The target is an ASCH domain-containing protein from Bradyrhizobium: MSDGQVTDAVDAIISIHPGYATAILDGTKTIELRRRIPSLGKGARLWIYATRPTAAVVGVATIADVSRAHPRTIWQKHRAAAGVDYDSFTEYFAGTTQGIAILLAAARRVRPVSLEQLRKVRASFHPPQVLVRLTSAEAEALENLAKP

The starting design is a 94-residue minibinder: DELDKKLLLEQFEALMEIIEEDYQELMNKFKDNKKLKKKFKKDFKKYKKKNKKEFKKKKFKDDDERYKFMMKVDKELDKLLAKAEKEYEKSKKQ

Structure prediction before any mutation:
């Protein structure tokens, strides 16, 4: 029996290059690819921080599934939804035998929350290397800043 | 500037925590081979110490440079894990 997969009300911020972030929010990219992530599960909300030059949270999505497989299997299964060309994919996964495919659902745009504004949510905020979990208070503050 | 460096170090440590999970999973696989487990434990400790020291010394111009450094750290782990798994498979042969 699993212990509930520990997806209890987890909000997190994830850093994504602007082009890929746009693809997620347009619905053409529903798979986010990573070499490693912290333990996160189905139902977690991911606030999408688009890196420079955008430098802002621009949207949010929900994790619908997380799968781990060899990069070849990930490509075969998820290439149409990953929004990444083969050369970029192979460079990203060079030297690894396992990758992670995060299935994203309910992606939506929000009012951009700049890096400066994010520092009002968490003092000295810096864009995460992988992702960073938010407390309930931080998630509420971010939600309020992101409202139109 | 001191605050920014401290926060960046925390992000490095967050990556190391994820990496630690992969390490522990492999160590569980190796628990019937004390010699290999001891060797890999030593190698893993050196790997972490080296990369933390390098991270602390590095001055990153932008997030892209930090990302590349962290990707290098991640790829080095994959090499270490692959070598350890290969040695484990050899150790199962008589």
């Amino acid at each position: 029996m699993s212990d509930g997969q520990v997806t209890d009300a987890v909000d997190a911020i994830i850093s994504i290059h602007p082009g890929y972030a746009t693809a997620i929010l347009d619905g053409t990219k529903t798979i986010e690819l990573r070499r490693r992530i912290p333990s996160l599960g189905k139902g977690a909300r991911l606030w999408i921080y688009a890196t420079r030059p955008t430098a802002a949270v621009v949207g949010v999505a929900t994790i619908a599934d997380v799968s781990r497989a060899h990069p070849r299997t990930i490509w075969q299964k998820h290439r149409a939804a990953a929004g990444v060309d083969y050369d970029s994919f192979t460079e990203y996964f060079a030297g690894t035998t396992q990758g992670i495919a995060i299935l994203l659902a309910a992606a939506r745009r929000v009012r951009p929350v700049s890096l400066e504004q994010l520092r009002k949510v968490r003092a000295s905020f810096h864009p995460p290397q992988v992702l960073v979990r938010l407390t309930s208070a931080e998630a509420e503050a971010l939600e309020n800043l992101a409202k139109p | 500037d001191e605050l920014d460096k401290k926060l960046l170090l925390e992000q490095f440590e967050a990556l190391m925590e994820i990496i630690e999970e992969d390490y522990q999973e492999l160590m569980n696989k190796f628990k019937d081979n004390k010699k290999l487990k001891k060797k890999f434990k030593k190698d893993f400790k050196k790997y972490k110490k080296k990369n933390k020291k390098e991270f602390k010394k590095k001055k990153f111009k932008d997030d892209d440079e930090r990302y590349k450094f962290m990707m290098k750290v991640d790829k080095e782990l994959d090499k270490l894990l692959a070598k350890a798994e290969k040695e484990y498979e050899k150790s199962k042969k008589q």

The binder's first and third helices lie against a site made mostly of target loops. One stretch, R35 to P38, offers two positive arginines beside nonpolar side chains, with Y92 and T96 also in reach. Another, S124 to V130, offers prolines and hydrogen-bonding groups. All complexes here are models, and the binding outcomes drawn from them are predictions, not measurements.

Each trial mutates the baseline, the best design so far. Mutated residues belong to the binder, and the partners they touch belong to the target.

Problem: I18, in the first helix, packs against target R36, I37, P38 and V130, while Y47, in the second, makes no lasting contact. What does I18->L + Y47->K do?

Solution: Predicted affinity increases greatly, and this becomes the baseline. L18 keeps all those partners but V130, and K47 stays off the target. Leucine may fit better or stabilize the helix, but the contacts do not explain so large a gain.

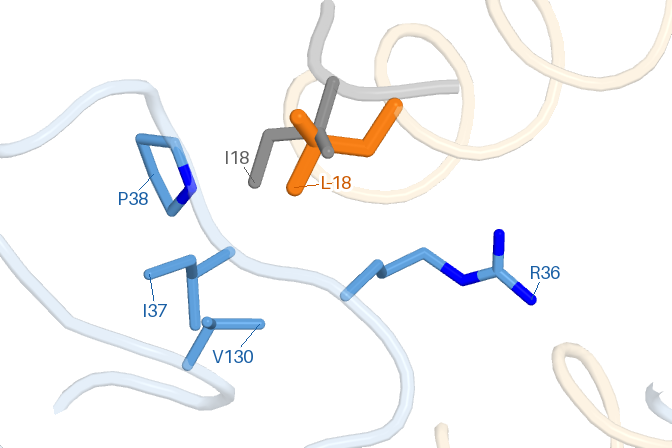
I18->L beside target R36, I37, P38 and V130, with the old side chain gray, the new one orange and target residues blue. The close-ups each come from a single predicted structure, whose polar contacts are dashed; the discussion ignores those that don't recur across predictions.

Problem: L18 rests on target R36 to P38, and D78, in the third helix, forms salt bridges with R35 and R36. How does L18->D + D78->E fare?

Solution: The predicted effect is strongly negative, and no reliable bound arrangement emerges. A charge against nonpolar I37 and P38 is probably costly, though the longer acid at 78 may contribute.

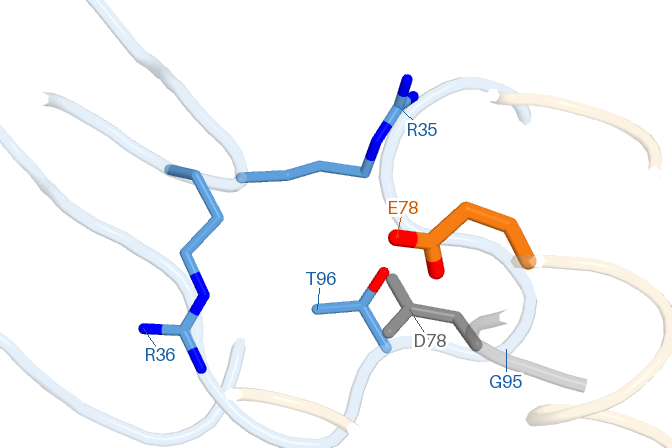
D78->E with target R35, R36 and T96.

Problem: E25 grazes target R68, and K75 hydrogen-bonds to the backbone of E91. What follows from E25->R + K75->S?

Solution: Predicted affinity decreases. S75 hydrogen-bonds to R35, but R25 brings a positive charge near R68, and binder M71 loses its packing. Repulsion is one plausible cause.

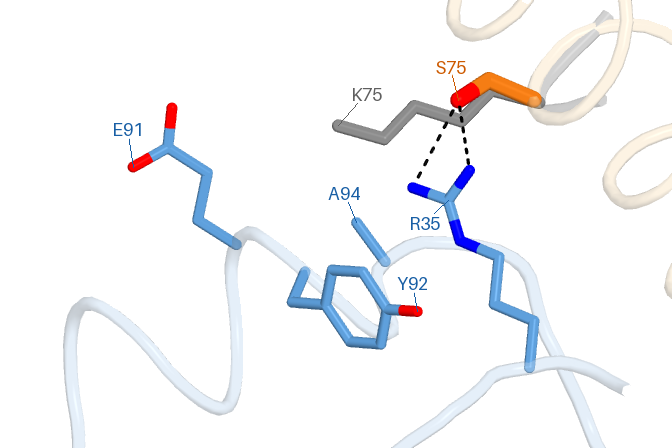
K75->S with target R35, E91 and Y92.

Problem: L18 covers target R36 to P38, while D74 forms salt bridges with R35 and R36. What about L18->F + D74->S?

Solution: The modelled interface deteriorates sharply. F18 misses I37, and S74 makes hydrogen bonds in place of the salt bridges. The ring may fit poorly, or serine may be a weak substitute.

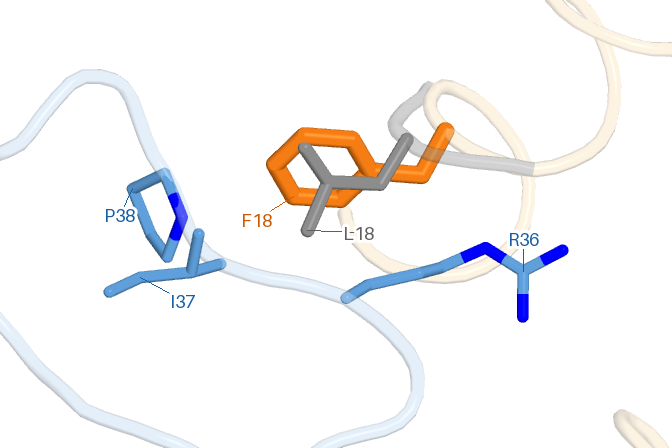
L18->F with target R36, I37 and P38.

Problem: At the start of the third helix, D63 touches target P127, and Y67 packs against Q129. What is the effect of D63->V + Y67->Q?

Solution: The pair is predicted to be harmful. V63 only brushes H126, and Q67 still meets Q129. Losing the broad aromatic surface at 67 may be responsible.

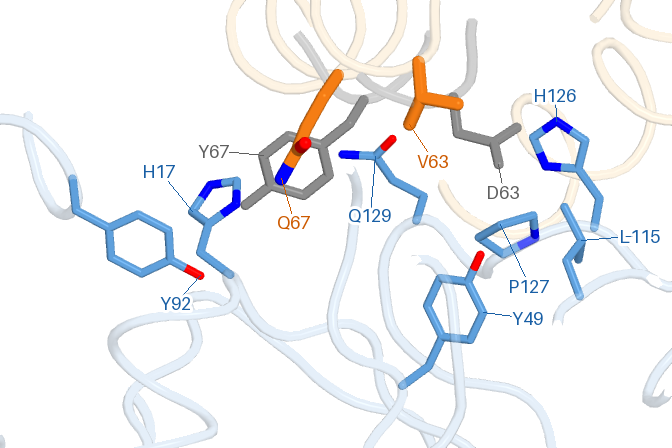
D63->V + Y67->Q with target H126, P127 and Q129.

Problem: M71 lies against target R35 and Y92, and D74 pairs with R35 and R36. How does M71->F + D74->Q compare?

Solution: The modelled interface improves, making this the baseline. F71 keeps both partners, while Q74 hydrogen-bonds to R36 and Q129. A ring may pack better against arginine and tyrosine, and glutamine links the two target stretches, but their contributions cannot be separated.

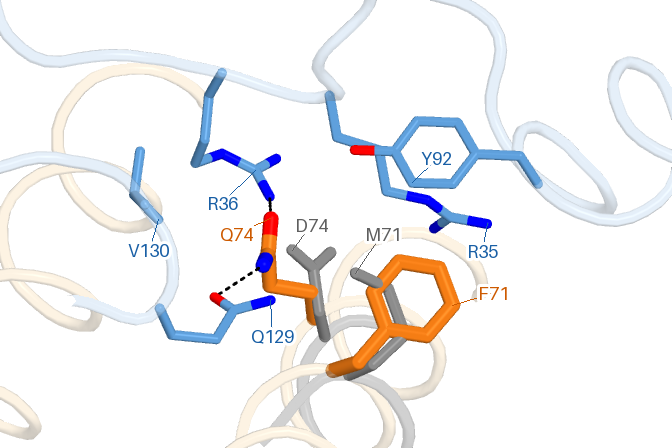
M71->F + D74->Q with target R35, R36, Y92 and Q129.

Problem: L18 sits on target R36 to P38. Y67 now packs against T51 and P127 to Q129, and hydrogen-bonds to the P127 backbone. What does L18->Q + Y67->N do?

Solution: Predicted affinity decreases steeply, and the model cannot place the binder with confidence. Putting polar amides at two packing positions likely removes too much hydrophobic contact.

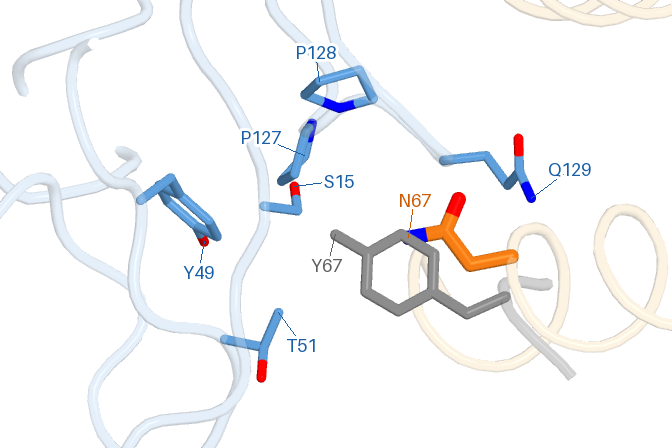
Y67->N with target T51, P127, P128 and Q129.

Problem: I19 leans on target R36, and M70 on Q129. What comes of I19->Y + M70->L?

Solution: The pair is predicted to be harmless but no better, so the baseline stays. Each new side chain keeps the old partner, suggesting some freedom of shape at both positions.

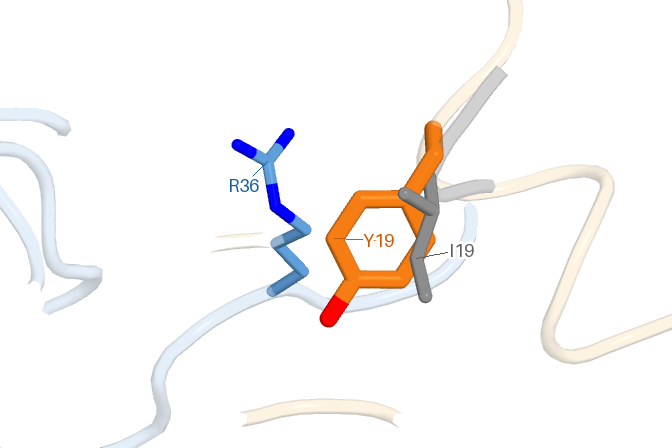
I19->Y with target R36.

Problem: D22 forms salt bridges with target R36 and R68, and F71 packs against R35 and Y92. How does D22->E + F71->Q fare?

Solution: The predicted effect is large and negative. E22 pairs only with R36, and Q71 hardly reaches R35 or Y92. The lost salt bridge and the lost packing could both matter.

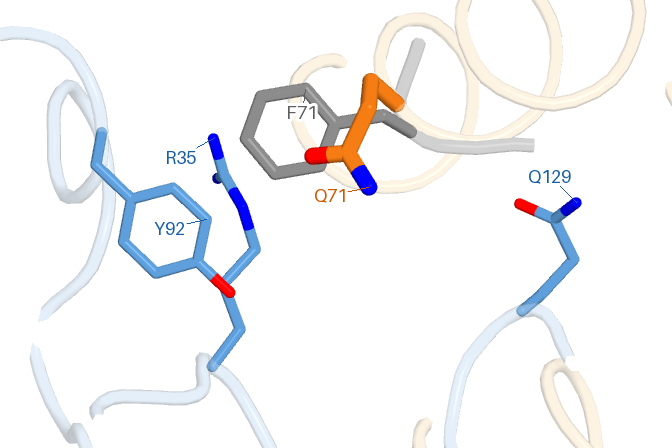
F71->Q with target R35 and Y92.

Problem: L18 contacts target R36 to P38, and F71 contacts R35 and Y92. What happens with L18->V + F71->H?

Solution: This is predicted to be very harmful, leaving no trustworthy model of the complex. Valine may be too short, and histidine too polar, to replace that packing.

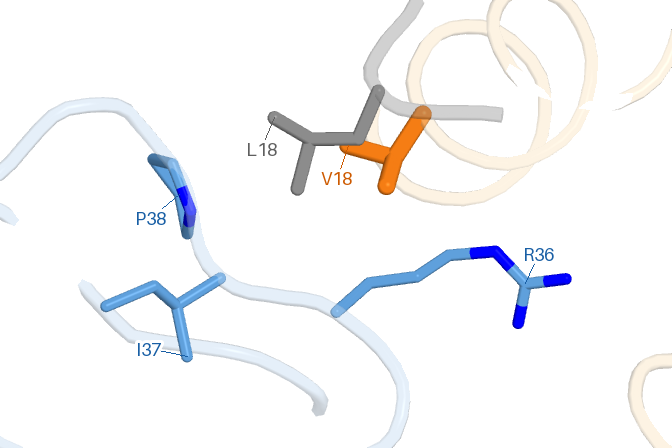
L18->V with target R36, I37 and P38.

Problem: With L18 on target R36 to P38 and F71 on R35 and Y92, what does L18->M + F71->D do?

Solution: Predicted affinity decreases greatly. M18 keeps leucine's partners. D71 forms a salt bridge with R35 but leaves Y92, and binder D78 loses its own bridge to R35. An extra acid seems a poor trade for nonpolar packing, though methionine may share the blame.

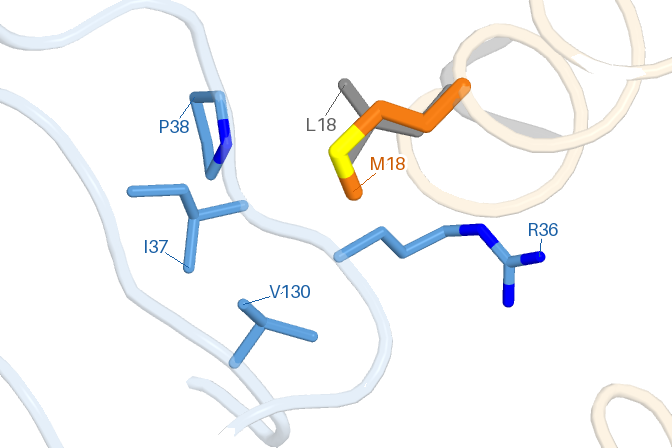
L18->M with target R36, I37 and P38.

Problem: Y67 packs against target T51 and P127 to Q129, with a hydrogen bond to the P127 backbone, and M70 touches Q129. What about Y67->F + M70->H?

Solution: Predicted affinity increases, and the pair joins the baseline. F67 stays on P127 to Q129, exchanges T51 for S15 and gives up the hydrogen bond. H70 still packs against Q129. These contacts offer no clear reason for the gain.

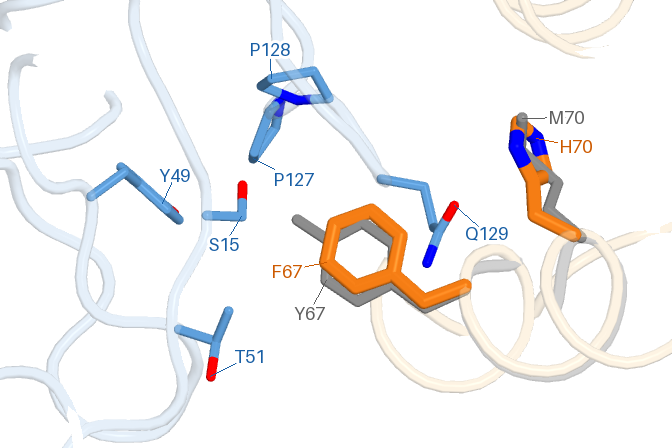
Y67->F + M70->H with target S15, T51, P127, P128 and Q129.

Problem: L7 touches target S124, and F67 covers S15 and P127 to Q129. What follows from L7->I + F67->Y?

Solution: Predicted affinity is essentially unchanged, and the baseline stays. I7 adds contact with H126, and Y67 regains T51 and its hydrogen bond. Either ring appears to serve at 67, hinting that H70 mattered in the previous trial.

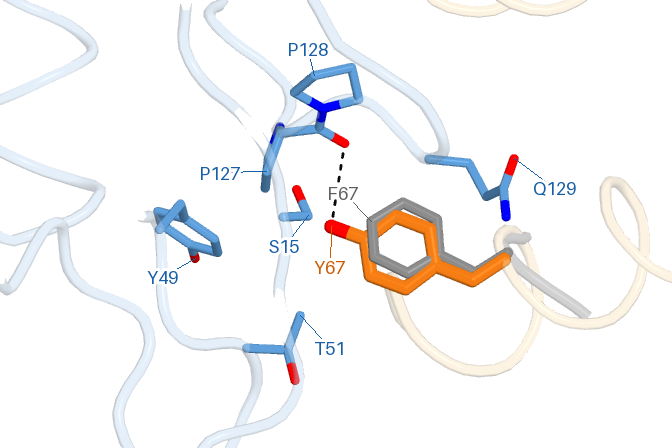
F67->Y with target S15, T51, P127, P128 and Q129.

Problem: L8 packs against target H126, and A82 skims G95 and T97. How does L8->F + A82->R compare?

Solution: The modelled interface deteriorates. F8 keeps H126 and R82 packs against G95 and T97, but binder E85 loses its hydrogen bond to T97. The added bulk may crowd the edges of the site.

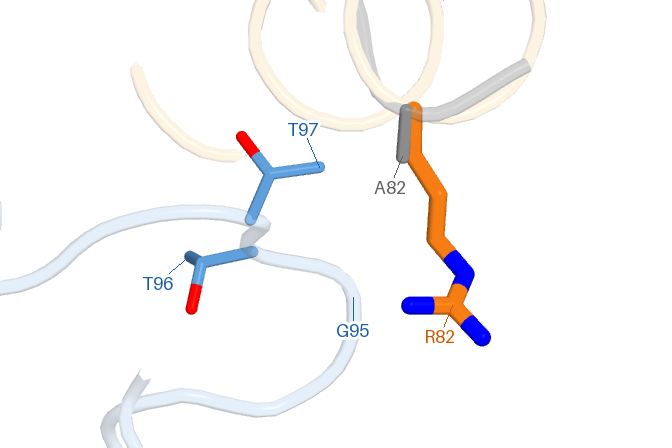
A82->R with target G95, T96 and T97.

Problem: L18 lies on target R36 to P38, and D63 on P127. What is the effect of L18->F + D63->N?

Solution: The pair is predicted to be strongly harmful. Both residues keep their partners, but binder E25 loses a salt bridge with R68 and binder D78 slips off T96. As the second large drop involving F18, this suggests the ring is too bulky there.

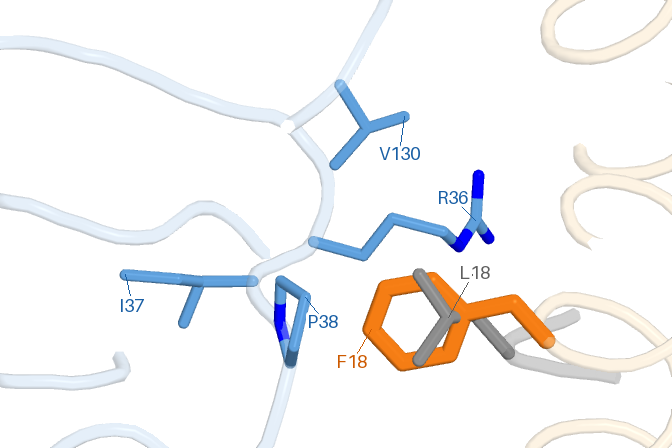
L18->F with target R36, I37 and P38.

Problem: L7 meets target S124, and D64 forms a salt bridge with R52. What does L7->I + D64->G do?

Solution: The predicted effect is neutral, so neither mutation is kept. I7 stays on S124, while G64 loses the salt bridge. That bridge seems dispensable, perhaps because binder D62 lies near the same arginine.

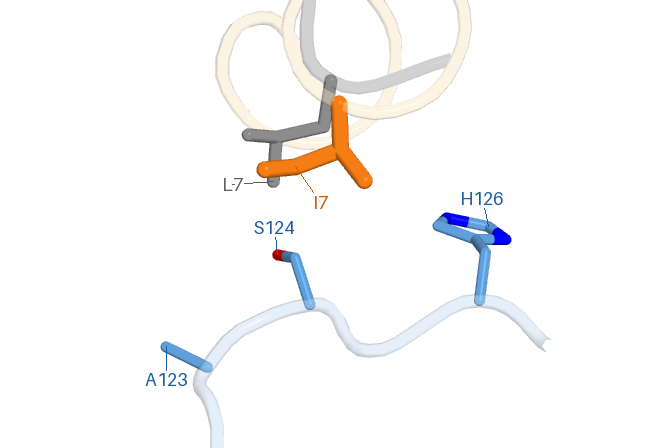
L7->I with target A123, S124 and H126.

Problem: L7 touches target S124, and D63 touches P127. What comes of L7->V + D63->F?

Solution: Predicted affinity holds about level, and the baseline stands. V7 moves to H126, and F63 packs against T51, P127 and Q129. Binder F67 loses S15 and P127, so the new ring may simply take over contacts from its neighbor.

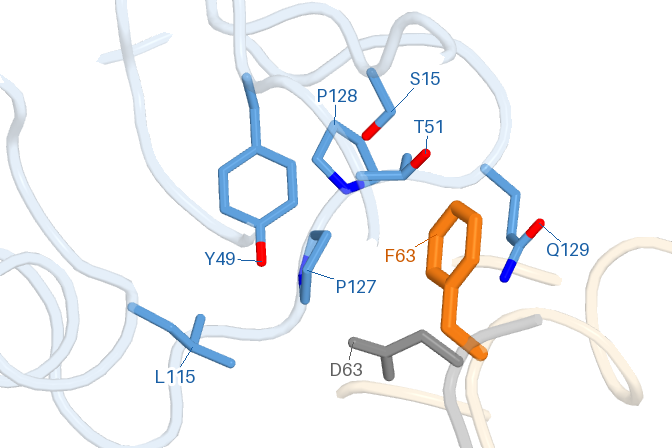
D63->F with target T51, P127 and Q129.

The best design overall comes from trial 12 and carries I18->L + Y47->K + Y67->F + M70->H + M71->F + D74->Q. Its interface is confidently modelled, and its predicted affinity is far above the starting design's.

Its sequence is: DELDKKLLLEQFEALMELIEEDYQELMNKFKDNKKLKKKFKKDFKKKKKKNKKEFKKKKFKDDDERFKFHFKVQKELDKLLAKAEKEYEKSKKQ

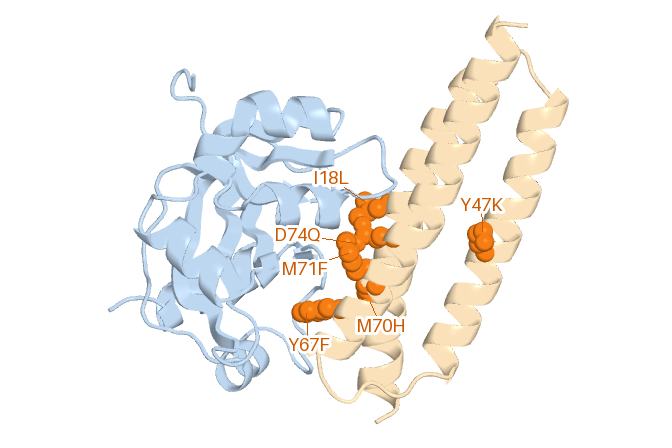
The final complex, with the target pale blue, the binder pale orange and side chains that differ from the start as orange spheres.

Every trial changes two residues, so lessons about single positions are inferences. The predictions favor three packing anchors on the binder: leucine at 18 against target R36 to P38, phenylalanine or tyrosine at 67 against P127 to Q129, and phenylalanine at 71 against R35 and Y92. Around these, they favor acidic binder residues D22, E25 and D78 facing target R35, R36 and R68, with binder H70 on Q129 and binder Q74 linking R36 to Q129. Binder positions 7, 19, 63 and 64 appear more tolerant.

The predictions argue against replacing L18, even with another hydrophobic residue, and against polar nonaromatic side chains at 67 or polar ones at 71. They also discourage a positive charge facing target R68, and added bulk at binder positions 8 and 82 together.